# Side-chain changes in an antibody Fv modelled against a DUF6916 protein

The target was a DUF6916 domain-containing protein from Pseudomonadota: MLDPALFSRQLTWADALRFVDQQVVVYVPAASGVAEIPLMVHSVTESPAAPGTHQFAISFQGPPNGPMAQGTYRLRHPELGDFAVFMTPMAQKADGFLYEACFSHVV

The starting binder was an antibody Fv: VH: EVQLVESGAEVKKPGSSVKVSCKASGYTFSEYAHHWVRQAPGQGLEWMGGIILLLRQIYYAQKFQGRVTITADESTSTAYMELSSLRSEDTAVYYCARSSGDYSDVFDVWGQGTTVTVSS VL: QSALTQPASVSGSLGQSVTISCTGTSSDGGRIKYVSWYQQHPGKAPNLMIYETKRASGVSNRFSGSKSGNTASLTISGLQAEDEADYYCSSLGPGFNIVFGGGTKLTVL

Structure prediction before any mutation:
Amino acid sequence: MLDPALFSRQLTWADALRFVDQQVVVYVPAASGVAEIPLMVHSVTESPAAPGTHQFAISFQGPPNGPMAQGTYRLRHPELGDFAVFMTPMAQKADGFLYEACFSHVV
Amino acid sequence: EVQLVESGAEVKKPGSSVKVSCKASGYTFSEYAHHWVRQAPGQGLEWMGGIILLLRQIYYAQKFQGRVTITADESTSTAYMELSSLRSEDTAVYYCARSSGDYSDVFDVWGQGTTVTVSS
Amino acid sequence: QSALTQPASVSGSLGQSVTISCTGTSSDGGRIKYVSWYQQHPGKAPNLMIYETKRASGVSNRFSGSKSGNTASLTISGLQAEDEADYYCSSLGPGFNIVFGGGTKLTVL
């Protein structure tokens, strides 16, 4: 169960640009508490969007144990702090899993 | 108990717009995502877009970007879809559906559908 | 962008089993997919039957879902007349793009 305050915090495009070349931590519920899953930022991409919206995505490379199921998780950026982020496993690779987080904000 | 009730059927002329409403009851509206799916006569299902109130996010299928606007009114527990610049190919049944935060692409409750007919 | 391929139609006799396939494109190779299944009777809204491999609330245990590689399957055992309907698979693609298969018409003989 995520802290409600996380949902009021918007991850902006300016924030997303600070994910480039960073490692983040995602917190996943586990039987014995909370697992910390390190993710390396793989890409940060902006997309064309409908008027009045701003759309972008961040992809992450995670470890071979998994995958994390699709869901909304607490993500900690080393400088920016914590965000609530909806994440989807995208691919299984030889050395781990690739994930995507999409963002589509009304501007 | 849990249900989505859509507005009534519409007959529209090409070039006009239509706005369909979807009233939710029996659950906390802001905790679920709400989506629009259409079905042309004799055709399959086509996702148009969705709104995730908890994350303050709105997504549109690429095919409909620029023509579709999805909104929600939390005070009335109502989602809306507006489709502009209507063409005869937009004649379809328009469904609203909800999904949970853990399964944002799984539609567990559907509205009854709104028939929109576009003819000159 | 992902596409989901279903057979246009399948048939089975009362009391038998039938399986409906749902296959992603080759661009989805190695991709982990959440697939859900919907039943639609004529003139009615779709009804959720299976999500991933789990049955939705109130759905008969005659319905089961499975997944192998890039193909998901819906199996309906003990076919009954009311199972005659259209069936759609669905999944979430990249960029939060939700897609449906083309649908499969099940005829009960």

Residues were numbered sequentially along each chain, without an antibody numbering scheme. All structures and effects on binding were computed rather than measured.

The site consisted largely of β-strands and adjoining loops. CDR-H2 of VH lay along the target strand from Cys102 to Val106 and reached the helical target residue Phe7. CDR-H3 met target Gln70 and shared target Phe86 with CDR-L3 of VL, while CDR-L1 rested on target Pro67, Pro89 and Phe97. Each mutant was built on, and compared with, the best design so far, termed the incumbent.

## VH G101L + VL G30E

These changes rendered the modelled binder stickier toward the target, and both were carried forward. VH Gly101 had only grazed target Thr72 and Phe86, whereas the leucine hydrogen-bonded to Thr72 through its backbone. VL Glu30, like the glycine before it, made only marginal contact around target Ala91. Replacing a flexible glycine may have steadied CDR-H3, but neither change was tested alone.

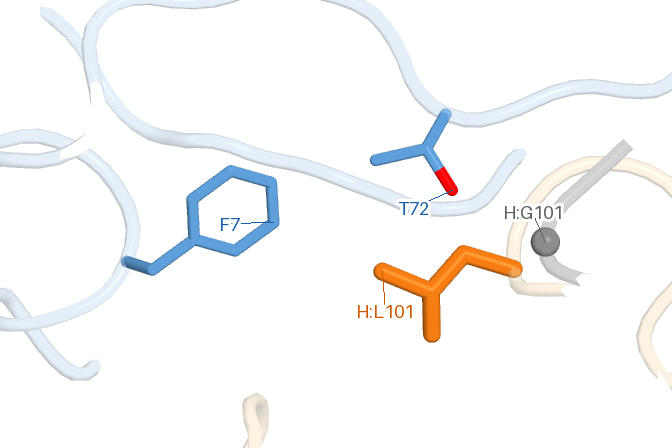
VH G101L beside target Phe7 and Thr72, with the old side chain in gray, the new one in orange and target residues in blue. Only one of the repeated predictions is pictured each time, with dashes for its possible hydrogen bonds; the text follows the consensus of the predictions, so the two can differ.

## VH Y103T + VL K54T

The predicted interface after these changes was more stable, and the mutant became the incumbent. VH residue 103 skimmed target Gln70 before and after, and VL residue 54 had no persistent contact in either form, so their own contacts did not explain the gain. The effect may have been indirect: VH Leu55 gained packing against target Ala84, and VL Tyr51 a hydrogen bond to target Gln70.

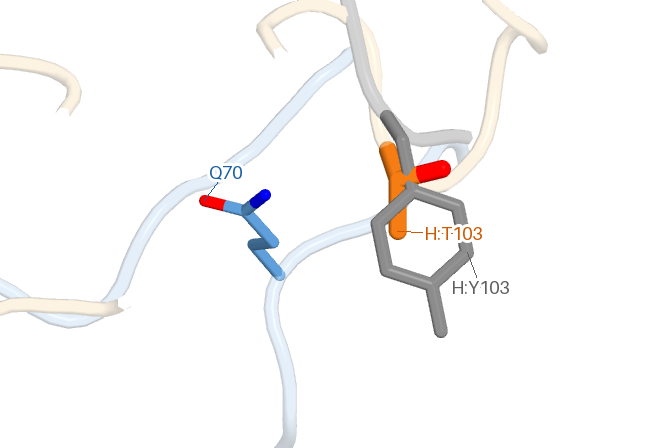
VH Y103T beside target Gln70.

## VH I52V + VH D102T

This pair was predicted to reduce binding sharply and was discarded. VH Asp102 had packed against target Gly71 and hydrogen-bonded to the backbone of target Thr72, and threonine did neither. VH residue 52 made no lasting contact in either form. The loss of a carboxylate, a good acceptor for backbone amides, was a plausible cause, although an effect of VH Val52 within the antibody could not be excluded.

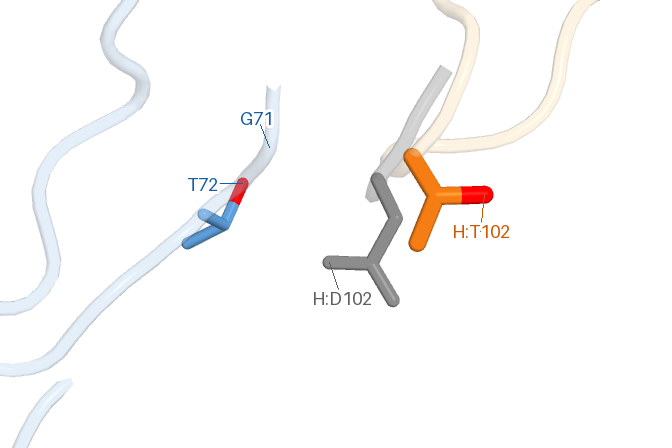
VH D102T beside target Gly71 and Thr72.

## VH L55I + VH R56Q

The computed affinity of this mutant trailed far behind that of the incumbent, which was retained. VH Leu55 had touched target Phe7, Thr72 and Ala84, but isoleucine, which branches closer to the backbone, reached only Phe7. VH Gln56 added a hydrogen bond to target Gln10, while VL Tyr51 lost its bond to target Gln70. The new contacts apparently failed to offset the losses.

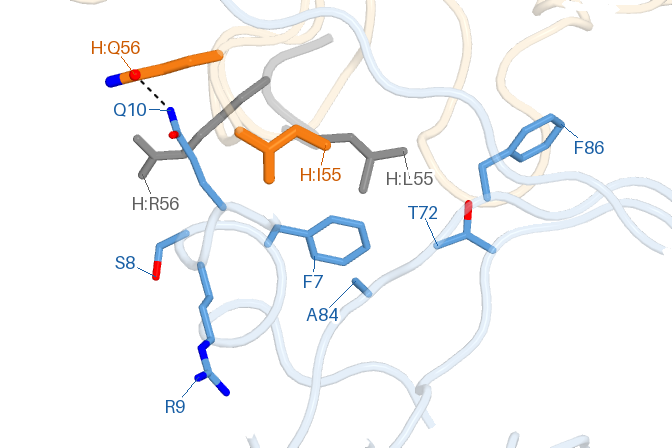
VH L55I + VH R56Q among target residues including Phe7, Gln10, Thr72 and Ala84.

## VH I58V + VL I32F + VL Y34K

In the model, these changes left the binder less sticky, and none was kept. VH Val58 preserved the backbone bonds to target Ser104. VL Phe32 reached target Gln92 but lost the isoleucine's packing and backbone pairing with target Met90. VL Lys34 bonded to the backbone of target Gln70 but gave up the tyrosine's contact with target Pro89. CDR-L1 may therefore have fitted this nonpolar stretch less closely.

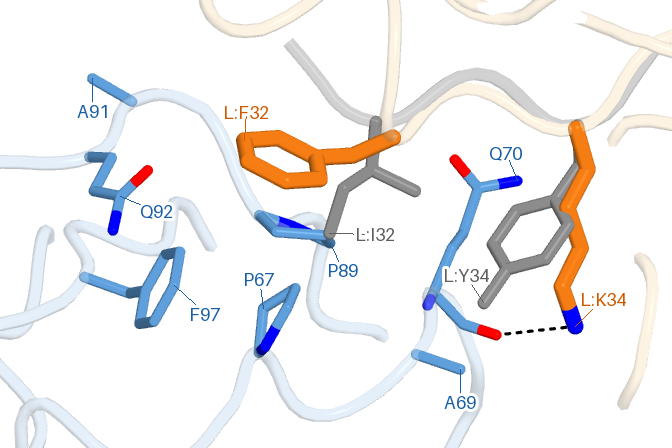
VL I32F + VL Y34K near target Pro67, Gln70, Pro89, Gln92 and Phe97, with the old binder laid onto the new pose.

## VH L54F + VL G95K

The modelled interface after this pair was less stable, so the incumbent stood. VH Phe54 still lay against target Phe7, and VL Lys95 kept the backbone hydrogen bond to target Glu100 without forming a salt bridge. The changed residues thus offered no clear explanation, although neighboring VH Leu55 lost contact with target Thr72 and Ala84.

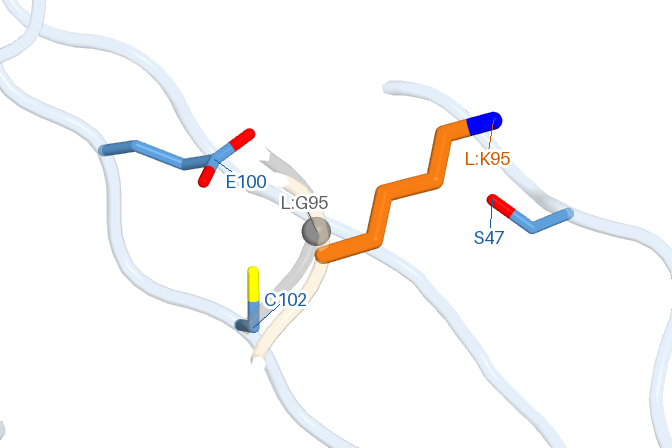
VL G95K beside target Ser47, Glu100 and Cys102.

## VH S104V + VL E30D + VL Y51R

This combination was predicted to enhance binding, and all three changes were adopted. Where VL Glu30 had merely brushed the surface, aspartate formed a salt bridge with target Lys93 and a backbone-to-backbone hydrogen bond with target Gln92. The shorter side chain may have paired its charge while letting the loop approach the strand. VH Val104 stayed on target Phe86 and VL Arg51 kept the bond to target Gln70, and either could also have contributed.

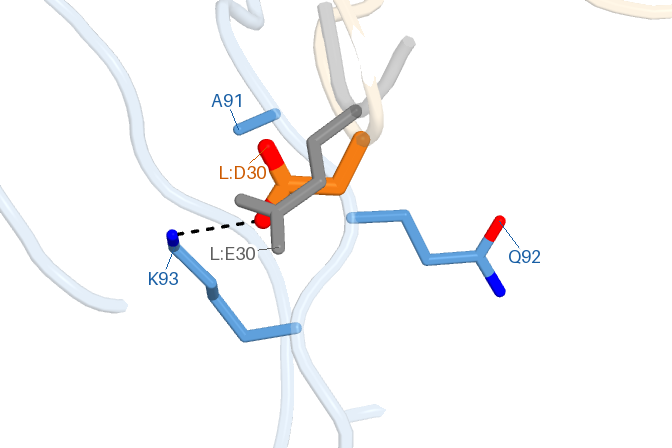
VL E30D beside target Ala91, Gln92 and Lys93.

## VH L54I + VH Q57H

The affinity expected from these changes fell below that of the incumbent, and they were dropped. VH Gln57 had hydrogen-bonded to target His105 and the backbone of target Ser104, whereas histidine retained only the packing against target Phe103. Its rigid ring perhaps could not reproduce the reach of the flexible amide. VH Ile54 remained on target Phe7, but its share of the effect was not isolated.

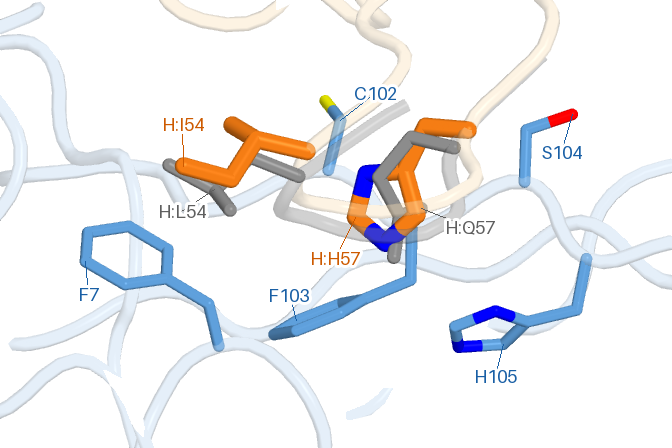
VH L54I + VH Q57H near target Phe7, Phe103, Ser104 and His105.

## VH L101M + VL G95N

These changes left the modelled binder about as sticky as before, and the incumbent remained. VH Met101 lost the backbone hydrogen bond to target Thr72, while VL Asn95 kept the one to target Glu100. A new bond between the VH Val104 backbone and target Gln70 may have compensated, or the lost bond may have mattered little.

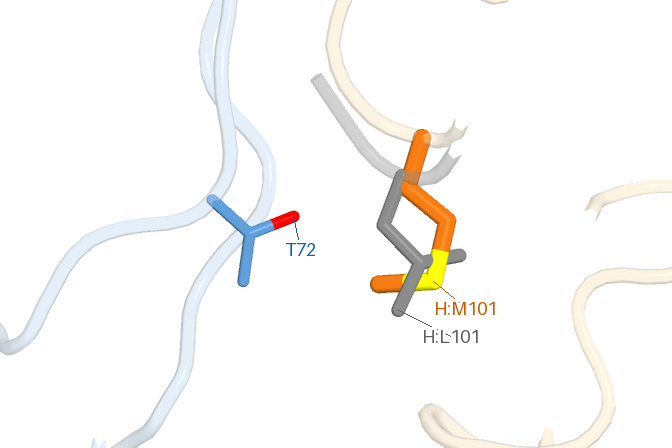
VH L101M beside target Thr72.

## VH V104L

The computed interface was more stable after this single change, which was carried forward. Both valine and leucine packed against target Phe86, but the longer leucine plausibly covered the aromatic ring better. Contacts also shifted in CDR-H2, where VH Tyr59 gained packing with target Gln55 and a hydrogen bond to the target Phe103 backbone. VH Leu55 lost target Thr72 and Ala84, suggesting that those contacts were dispensable.

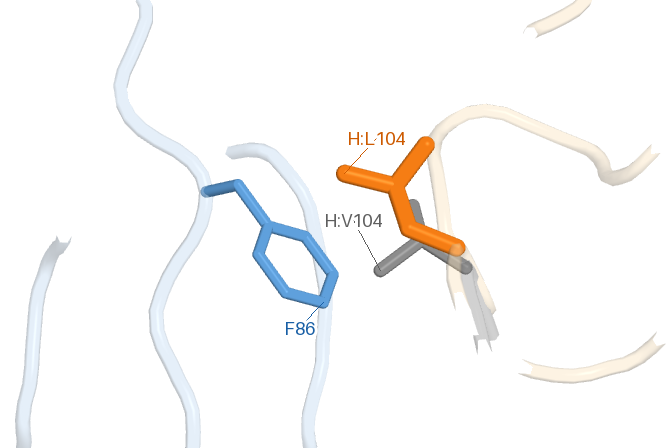
VH V104L beside target Phe86.

## VH L101P + VH D102E + VL D30G

The prediction for this mutant was greatly reduced binding, and it was set aside. VL Gly30 had no stable contact, forfeiting the salt bridge to target Lys93 and the backbone bond to target Gln92. Nearby VL Ile32 also lost its backbone pairing with target Met90. Because VH Pro101 and VH Glu102 both still bonded to target Thr72, a loosened CDR-L1 seemed the likeliest cause, though the changes were not separated.

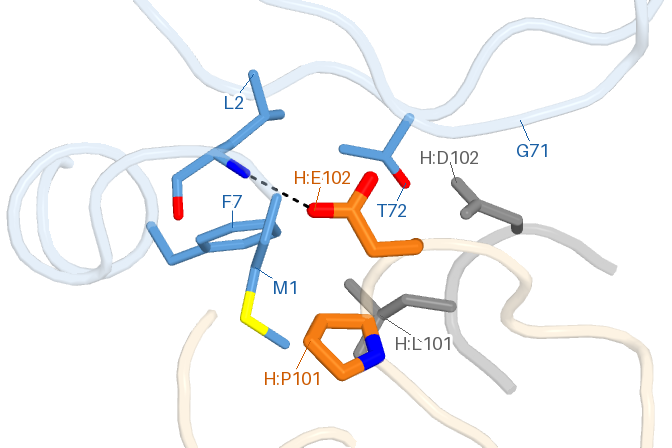
VH L101P + VH D102E near target Leu2, Phe7, Gly71 and Thr72.

## VH R56G + VH Y59T + VH L101T

The predicted affinity lay far below that of the incumbent, which was kept. VH Tyr59 had spanned target Gln55, Cys102, Phe103 and Ser104 and hydrogen-bonded to the strand backbone, but threonine scarcely reached this surface. VH Gly56 lost the arginine's hold on target Ser8. VH Thr101 kept its bond to target Thr72 but no longer packed against target Phe7. Each of the smaller side chains could have contributed.

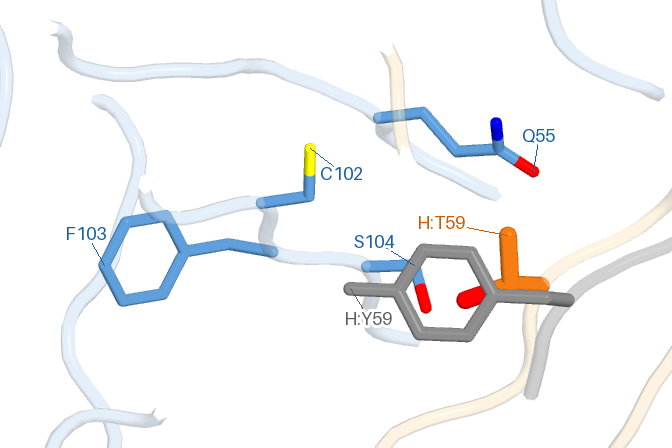
VH Y59T beside target Gln55, Cys102, Phe103 and Ser104.

## VH Y59D

This change rendered the binder less sticky in the model and was not adopted. Aspartate lost the tyrosine's packing and its hydrogen bonds to the backbone of target Cys102 and Phe103, leaving a glancing contact with target Ser104. A short, charged side chain was apparently a poor substitute for a ring tipped with a hydroxyl.

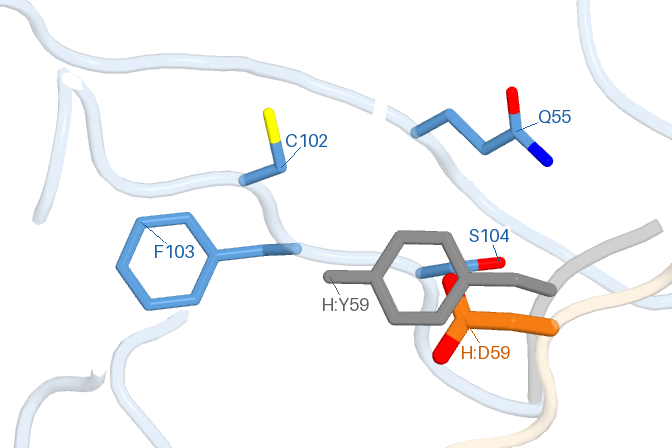
VH Y59D beside target Gln55, Cys102, Phe103 and Ser104.

## VH L104S + VL R31N

The interface after these changes was expected to be less stable, and the incumbent stayed. VH Ser104 still touched target Phe86, and VL residue 31 remained peripheral. VH Tyr59, however, lost the contacts it had gained with VH V104L. This was consistent with a preference for a larger hydrophobic residue at VH position 104, although the VL change could have played a part.

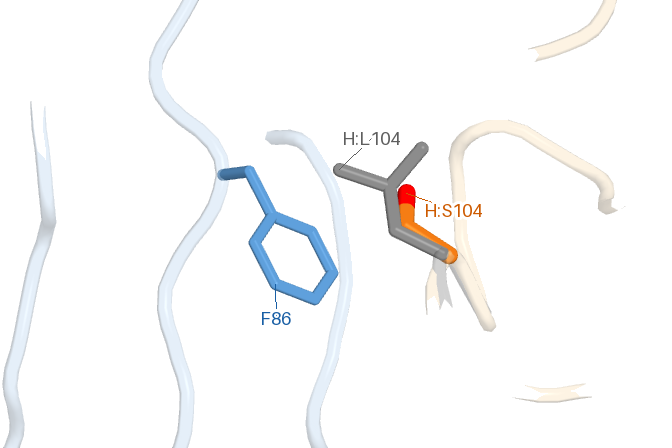
VH L104S beside target Phe86.

## VH Y59S

This change was predicted to weaken binding severely and was rejected. Serine made only faint contact with target Ser104, and the VL Gly95 backbone lost a hydrogen bond to target Gln55. A hydroxyl alone appeared insufficient without the ring that packed against the strand and carried that group within bonding distance.

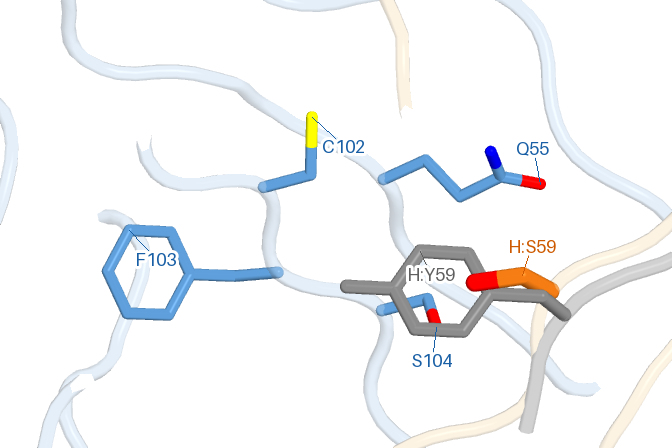
VH Y59S beside target Gln55, Cys102, Phe103 and Ser104.

## VH Y59R + VL R31Y

The modelled affinity of this mutant trailed that of the incumbent, so neither change was kept. VH Arg59 approached the same target residues as the tyrosine but neither packed firmly nor hydrogen-bonded to them. VL Tyr31 remained at the margin near target Met90 and Ala91. Length alone seemed unable to replace the flat aromatic side chain at VH position 59.

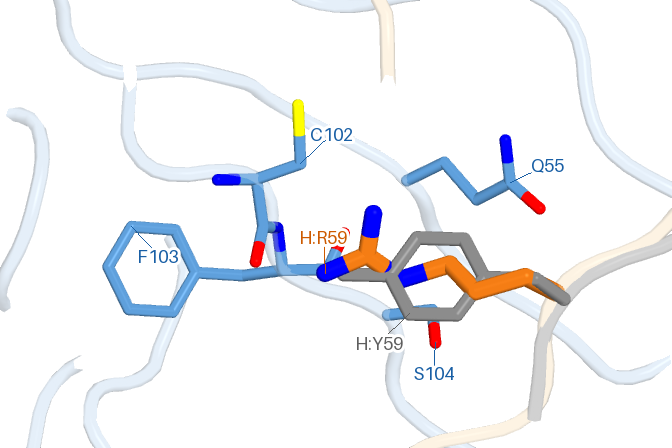
VH Y59R beside target Gln55, Cys102, Phe103 and Ser104.

## The final design and the preferences of the target

The best design was the incumbent established by VH V104L: VH: EVQLVESGAEVKKPGSSVKVSCKASGYTFSEYAHHWVRQAPGQGLEWMGGIILLLRQIYYAQKFQGRVTITADESTSTAYMELSSLRSEDTAVYYCARSSLDTLDVFDVWGQGTTVTVSS VL: QSALTQPASVSGSLGQSVTISCTGTSSDGDRIKYVSWYQQHPGKAPNLMIRETTRASGVSNRFSGSKSGNTASLTISGLQAEDEADYYCSSLGPGFNIVFGGGTKLTVL

It differed from the start by G101L + Y103T + S104L in VH and G30D + Y51R + K54T in VL. Its predicted binding was far better than that of the start, and its interface was modelled with confidence.

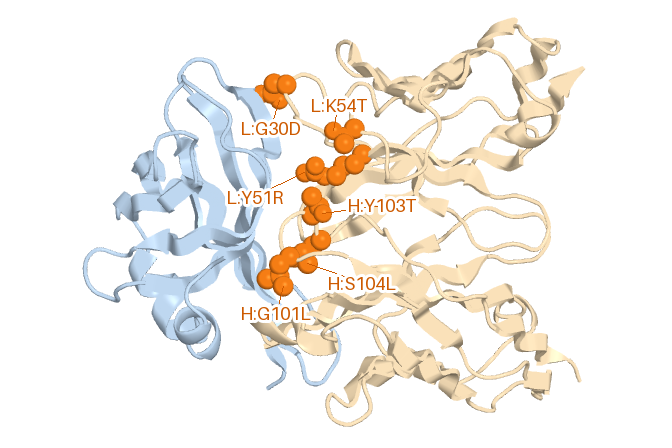
The final complex, with the target in pale blue, the binder in pale orange and side chains that differ from the start as orange spheres.

The predictions most clearly favored tyrosine at VH position 59, packing against and hydrogen-bonding to the target strand at Cys102 and Phe103, beside the backbone pairing of VH Ile58 with target Ser104. They also favored leucine at VH position 104, which joined VL Leu92 and VL Phe96 in a hydrophobic cluster around target Phe86. Single changes supported both preferences.

On the less direct evidence of combined changes, the predictions favored aspartate at VL position 30, opposite target Lys93, and at VH position 102, opposite the target Thr72 backbone. They also favored keeping VL Ile32 and VL Tyr34 around target Pro89, VH Leu54 and VH Leu55 on target Phe7, and the polar VH Arg56 and VH Gln57 alongside. Either leucine or methionine appeared acceptable at VH position 101.

The changes to avoid, by these predictions, were small or charged replacements for VH Tyr59 and, more tentatively, the loss of either aspartate, serine at VH position 104, and phenylalanine in place of VL Ile32 or VH Leu54.